# A nanobody against ribosome hibernation promoting factor

The surface covered by this nanobody comprised two helices and a neighbouring strand and loop of the ribosome hibernation promoting factor from Myxococcia. It offered acidic and hydroxyl groups in and around the loop, and tyrosine rings on the helices.

Target sequence: MQVVVTFRHMPKSGALKRYAEEKVAHAISKYFKGGEIEAHVVLWVERFWHIADFTITFKGMTAKVEERSEDMYSSIDLAMDKLERQLRRYKEKIRDHKSAPARDVAPMPTTE

Starting nanobody: QVQLQESGGGLVQAGGSLRLSCAASGRTSDIIRMGWYRQAPGKERELVATINPEGGTFYADSVRGRFTIARDNAKNTVYLQMNSLNPEDTAVYYCNALVYNRDTDSPRHYWGQGTQVTVSS

Co-folded model of the target and the binder:
């Protein structure tokens, strides 16, 4: 697993980097073991918004979540909650498929 | 090491208000953020509101405009004013502090014991 954290329009923070790395690694490890898993995290500030953007790529799938608040740690936490819901839905779809793969499968469904 | 003490939960009718408080003690100088999570029966724990020392906040969409978080930095205490309560707000509310751990150079969560909020219709 490879995690890349990028800071934009804000100072770099070792604490934020480690927090984001640990959170995304924990979330992924619940649903996937081994294989080619890459996470790209972009943390940035726009005015008073602290924005956390996560892009996870694994075996033909891409999960993407973004959240914002006035606190970066809270944005990271909220984004991870969203990511875990997406990963859970994806894992349920895999278990439901027992025959030929579905054609033209859209990216992970976005609900709400 | 940080300890959190919650108070203010209880039973209230729909449309009513409650004010939760949480006092932090111990190594409070390393607190990065304080806030509230909640967990209803059969549901996952969810983030409700947070506030950091600079005054930056977060509110979940389900509580925005109804709940207000405030911090007394001198007392290391946070308050959650909950207005216009409805039965869907019924849950155990947990105070949370995110604290920098100097030994691991990594933030850690500390949790209160939880306080029950029950909103009757």
């Amino acid at each position: 697993m490879q995690v890349v954290v990028t800071f934009r329009h804000m100072p770099k923070s070792g604490a934020l980097k480690r927090y984001a790395e640990e959170k995304v690694a924990h979330a992924i490890s619940k649903y996937f073991k081994g294989g080619e898993i890459e996470a790209h995290v972009v943390l940035w500030v726009e005015r008073f918004w602290h924005i956390a953007d996560f892009t996870i790529t694994f075996k033909g799938m891409t999960a993407k979540v973004e959240e914002r608040s006035e606190d970066m740690y809270s944005s990271i936490d909220l984004a991870m909650d969203k990511l875990e819901r997406q990963l859970r839905r994806y894992k349920e779809k895999i278990r439901d498929h027992k025959s030929a793969p579905a054609r033209d499968v859209a990216p992970m469904p976005t609900t709400e | 090491q940080v300890q959190l003490q919650e108070s203010g939960g209880g039973l209230v009718q729909a449309g009513g208000s409650l004010r939760l408080s949480c006092a932090a003690s111990g190594r409070t100088s390393d607190i990065i953020r304080m806030g509230w999570y909640r967990q209803a029966p059969g549901k996952e724990r969810e983030l409700v509101a947070t506030i950091n020392p600079e005054g930056g906040t977060f509110y979940a969409d389900s509580v925005r405009g109804r709940f207000t978080i405030a911090r007394d930095n001198a007392k290391n205490t946070v308050y959650l004013q909950m207005n216009s309560l409805n039965p869907e707000d019924t849950a155990v509310y947990y105070c949370n502090a995110l604290v920098y751990n100097r030994d691991t150079d990594s933030p850690r969560h500390y949790w209160g014991q939880g306080t029950q909020v029950t909103v009757s219709s």

Numbering runs sequentially along each chain and follows no antibody convention. At the start, the binder's CDR1 and CDR2 loops met the target between Ser69 and Leu78, while CDR3 lay against target Ala15, Arg18, Tyr19, Glu22 and Tyr73.

Each candidate carried one edit to the reference, the best design so far. All structures, and all gains, losses and ties, were computed estimates rather than measurements.

## 1. R33F

Binder Arg33, in CDR1, packed against target Asp71, hydrogen-bonded to Ser74 and formed a salt bridge with Asp77. Phenylalanine in its place was predicted to weaken binding greatly. No reliable pose emerged, plausibly because the ring supplied neither charge nor hydrogen bonds.

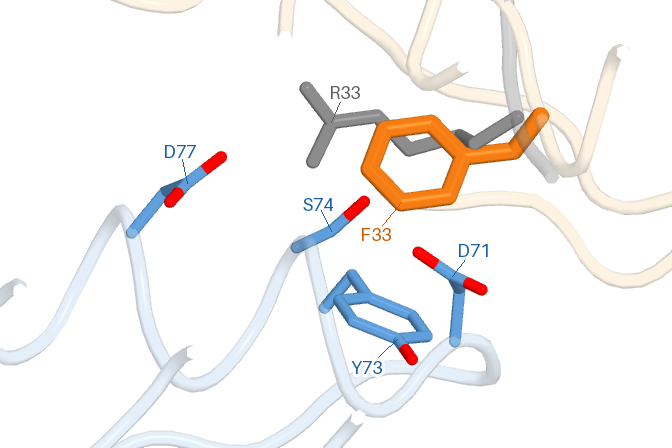
R33F overlaid on the reference pose, with the old side chain gray, the new one orange, and target Asp71, Tyr73, Ser74 and Asp77 blue. Throughout, dashed lines are the polar contacts of just the one model drawn; the text counts only contacts that most of the models share.

## 2. L98W

Tryptophan replaced CDR3 Leu98, which rested against target Tyr19 and Tyr73. The edit was predicted to destabilize the complex severely. The binder could not be placed with confidence; the indole may have been too large for the space beside the tyrosines.

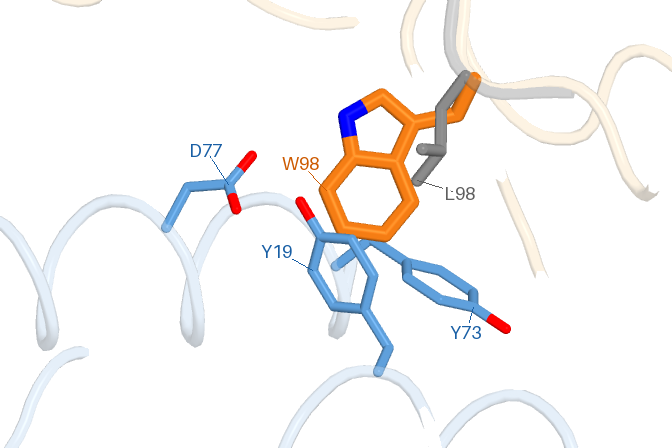
L98W overlaid on the reference pose, near target Tyr19, Tyr73 and Asp77.

## 3. T57K

CDR2 Thr57, hydrogen-bonded to target Glu70 through both backbone and side chain, became lysine. This was predicted to improve binding, and the candidate became the reference. The backbone bonds persisted while the side-chain bond disappeared. A positive charge probably suited the acidic loop, although no salt bridge appeared.

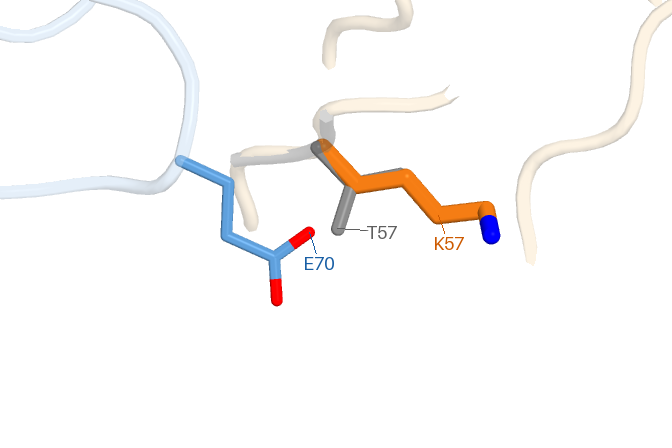
T57K beside target Glu70.

## 4. G56N

Asparagine was substituted for CDR2 Gly56, which only grazed target Glu70. Binding was predicted to be greatly impaired, and no dependable pose was found. The loop may have needed glycine's small size or backbone freedom.

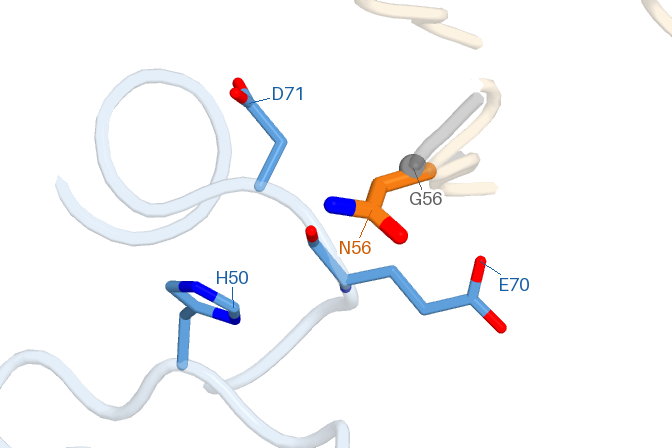
G56N overlaid on the reference pose, near target His50, Glu70 and Asp71.

## 5. R33W

Binder Arg33, the partner of target Asp71, Ser74 and Asp77, was changed to tryptophan. The prediction was a much less stable complex. Its geometry remained uncertain, but a bulky neutral ring seemed a poor substitute for a charge paired with aspartate.

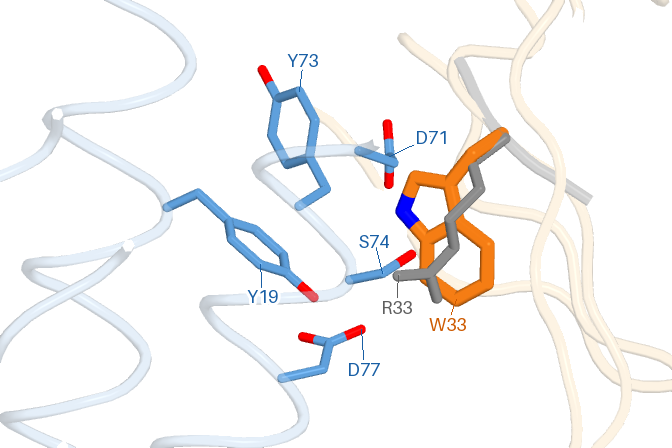
R33W overlaid on the reference pose, near target Tyr19, Asp71, Tyr73, Ser74 and Asp77.

## 6. R33H

Histidine took the place of binder Arg33 opposite target Asp71, Ser74 and Asp77. It was predicted to weaken binding sharply. His33 hydrogen-bonded to target Asp71 and leaned on Tyr73, but the links to Ser74 and Asp77 were gone. Binder Tyr37 also lost its hydrogen bond to target Asp77, so depriving that carboxylate of partners was a likely cost.

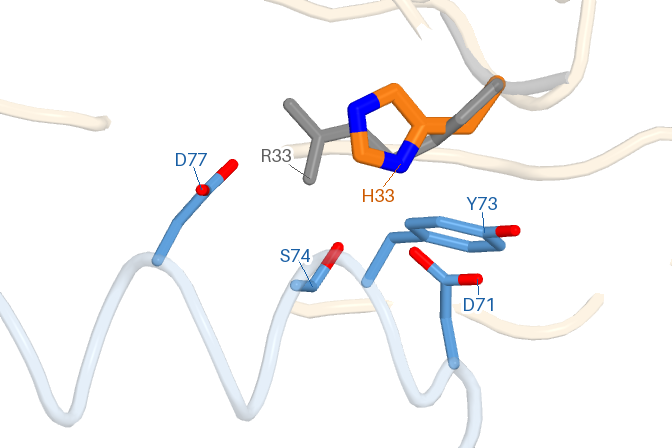
R33H among target Asp71, Tyr73, Ser74 and Asp77.

## 7. N52G

CDR2 Asn52, which lay against target Asp71 and hydrogen-bonded to it, became glycine. This edit was predicted to impair binding severely. No convincing pose remained, perhaps because removing the side chain removed both interactions and loosened the loop.

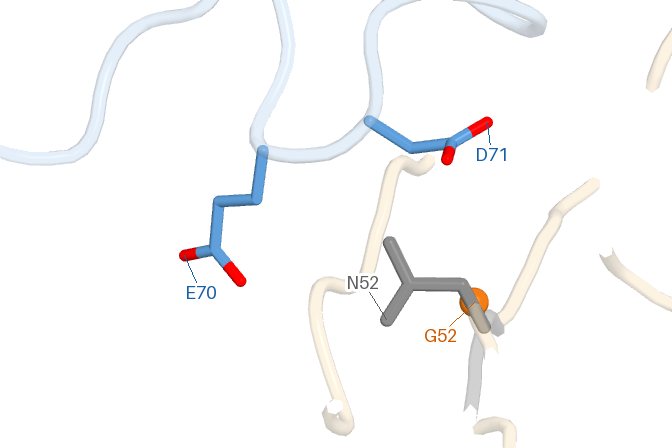
N52G overlaid on the reference pose, near target Glu70 and Asp71.

## 8. K57N

Binder Lys57, whose backbone hydrogen-bonded to target Glu70, was exchanged for asparagine. The exchange was predicted to destabilize the complex greatly. Because the backbone bonds survived, the contacts did not explain the result, although losing a positive charge near the acidic loop could have.

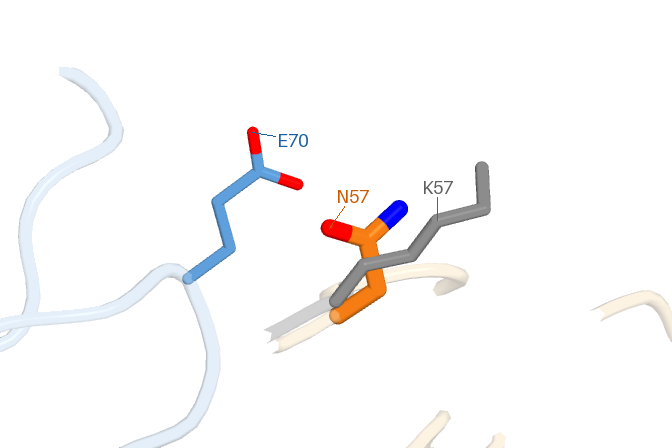
K57N beside target Glu70.

## 9. N52V

Valine replaced binder Asn52, a hydrogen-bond partner of target Asp71. Far weaker binding was predicted, with no trustworthy pose. A branched hydrocarbon presumably could not stand in for an amide beside a carboxylate.

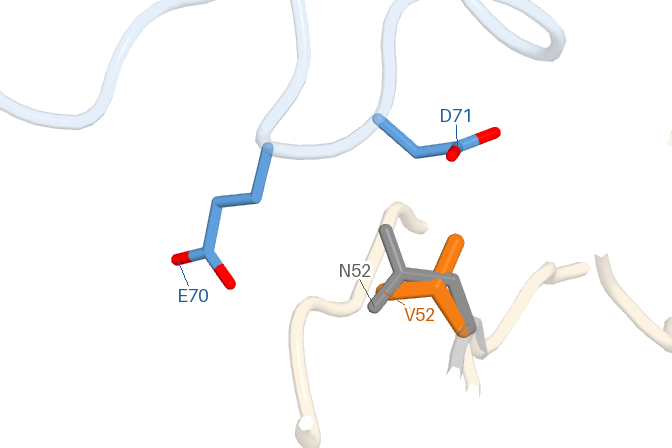
N52V overlaid on the reference pose, near target Glu70 and Asp71.

## 10. G56S

Binder Gly56, in marginal contact with target Glu70, became serine. The edit was predicted to impair binding heavily and left the binder's placement unresolved. Together with G56N, this suggested that the loop tolerated even a small side chain poorly here.

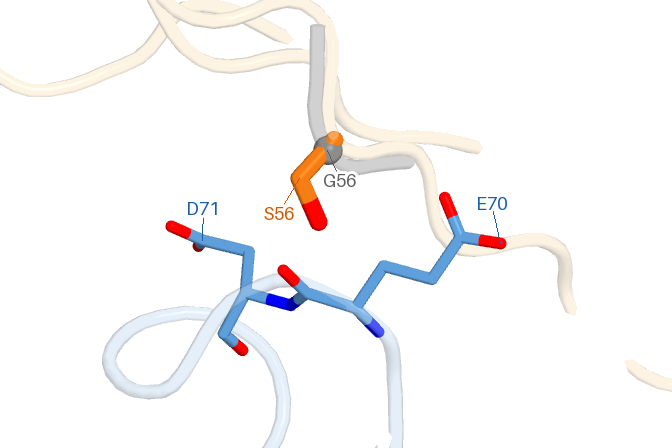
G56S overlaid on the reference pose, near target Glu70 and Asp71.

## 11. N52S

Serine was introduced at binder Asn52, which touched and hydrogen-bonded to target Asp71. The complex was predicted to be strongly destabilized, and no reliable arrangement emerged. Although capable of hydrogen bonding, serine may have been too short to reproduce the amide's contact.

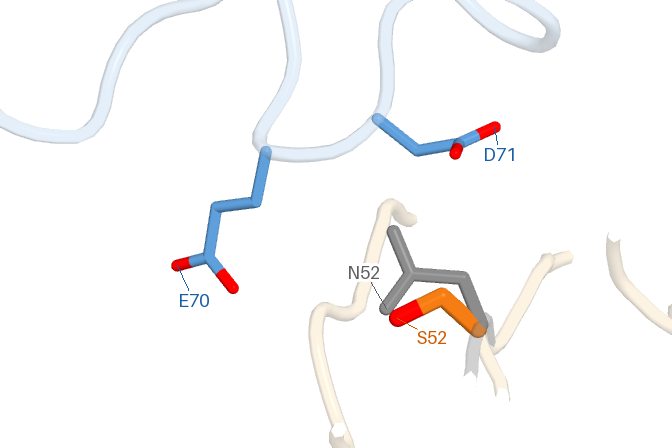
N52S overlaid on the reference pose, near target Glu70 and Asp71.

## 12. H109Q

CDR3 His109, hydrogen-bonded to target Tyr19, was changed to glutamine. This was predicted to strengthen binding, and the edit joined T57K in the reference. Gln109 kept the bond. Elsewhere, binder Leu47 settled against target Leu78, and binder Phe58 lost contact with target Ser74. A subtle reseating of the binder may have accounted for the gain.

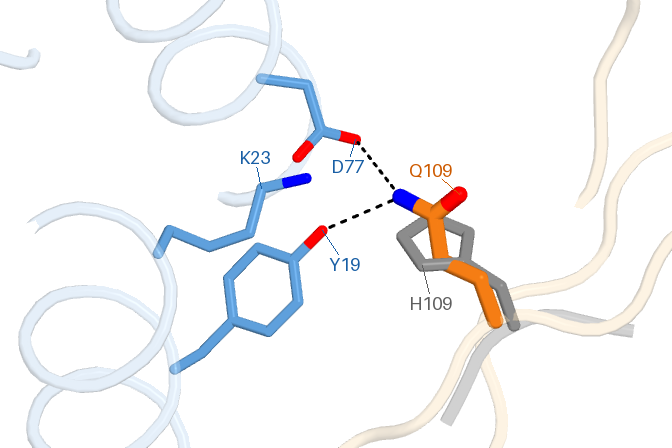
H109Q near target Tyr19, Lys23 and Asp77.

## 13. P107V

Valine replaced CDR3 Pro107, which lay against target Ala15, Tyr19 and Tyr73. The edit was predicted to stabilize the complex and was carried into the reference. Val107 touched both tyrosines but not Ala15, and binder Gln109 lost its hydrogen bond to target Tyr19. These losses did not explain the gain; a better hydrophobic fit or a more relaxed backbone was possible.

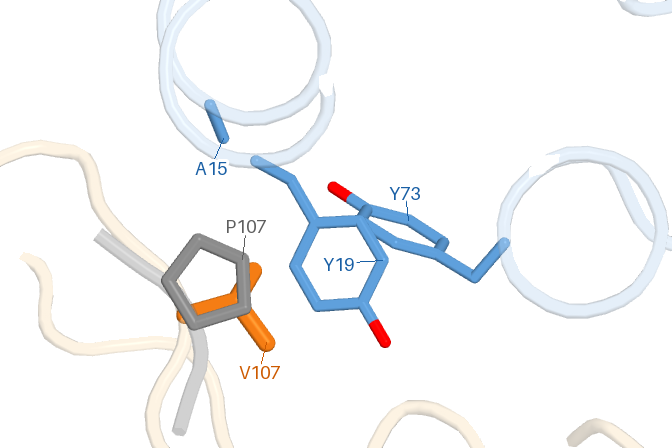
P107V near target Ala15, Tyr19 and Tyr73.

## 14. R33K

Binder Arg33, still engaging target Asp71, Ser74 and Asp77, became lysine. Binding was predicted to weaken drastically, and no pose was well supported. Charge alone was apparently insufficient, which pointed to arginine's reach and its flat array of hydrogen-bond donors.

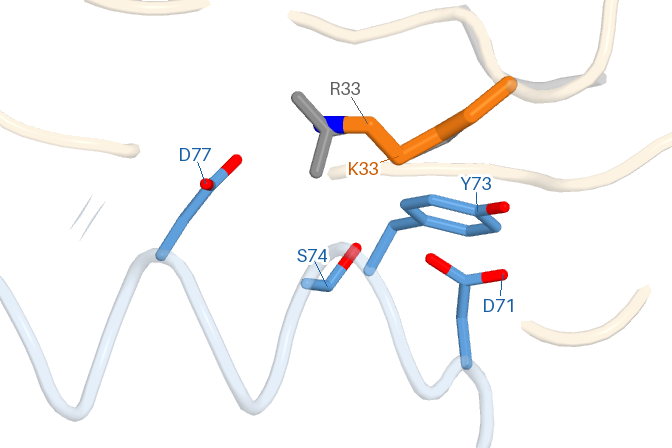
R33K overlaid on the reference pose, near target Asp71, Tyr73, Ser74 and Asp77.

## 15. T50N

CDR2 Thr50, hydrogen-bonded to target Ser74, was exchanged for asparagine. This was predicted to impair binding greatly. Asn50 still bonded to Ser74, so the contacts gave no explanation; the larger amide may have fitted poorly.

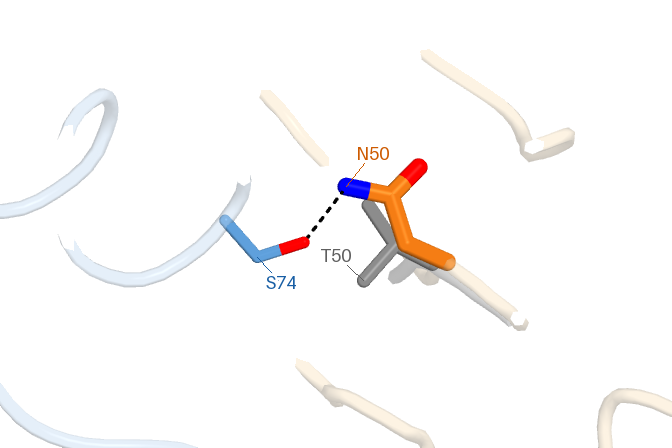
T50N beside target Ser74.

## 16. T50S

Serine replaced binder Thr50, a hydrogen-bond partner of target Ser74. The edit was predicted to leave binding essentially unchanged, and the reference kept threonine. Ser50 preserved the bond, and binder Leu47 gained contact with target Ser74. A compact hydroxyl side chain seemed sufficient, with or without the methyl group.

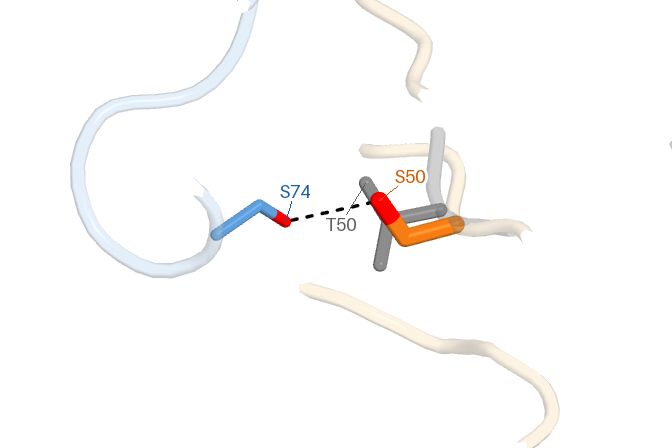
T50S beside target Ser74.

## The final design and what the target favored

The best design was T57K/H109Q/P107V, predicted to bind far more strongly than the starting nanobody.

Final nanobody: QVQLQESGGGLVQAGGSLRLSCAASGRTSDIIRMGWYRQAPGKERELVATINPEGGKFYADSVRGRFTIARDNAKNTVYLQMNSLNPEDTAVYYCNALVYNRDTDSVRQYWGQGTQVTVSS

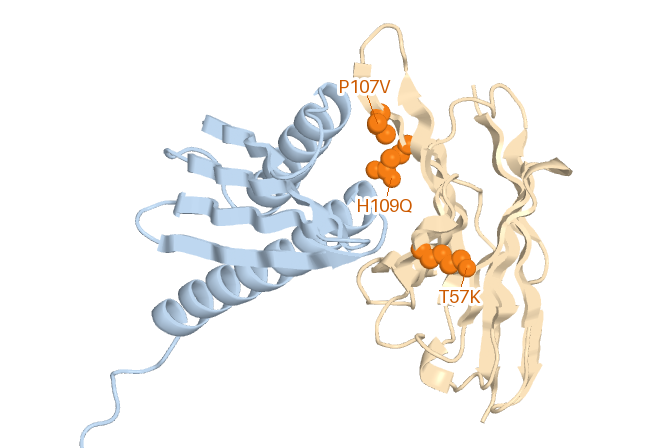
The whole final complex, with the target pale blue, the binder pale orange and the side chains of T57K/H109Q/P107V as orange spheres.

Against the target's acidic patch, the predictions favored precise polar partners. Binder Arg33 spanned target Asp71, Ser74 and Asp77, binder Tyr37 also bonded to Asp77, and binder Asn52 held Asp71. Binder position 50 suited a small hydroxyl residue facing target Ser74. At binder position 57, whose backbone paired with target Glu70, lysine was the best residue tried.

Against target Tyr19 and Tyr73, the predictions favored moderately sized aliphatic side chains, binder Leu98 and Val107. Glutamine was preferred to histidine at binder position 109, although its hydrogen bond did not persist. Further contacts in the final model went untested: binder Ile32 met target Tyr73, binder Tyr100 met target Ala15, binder Leu47 and Phe58 covered target Leu78, and binder Asp105 and Glu44 formed salt bridges with target Arg18 and Arg88, respectively.

In the binder, the predictions argued against replacing Arg33, even with lysine, or Asn52, even with serine. They also disfavored a side chain at Gly56, tryptophan at position 98, and asparagine at position 50 or 57.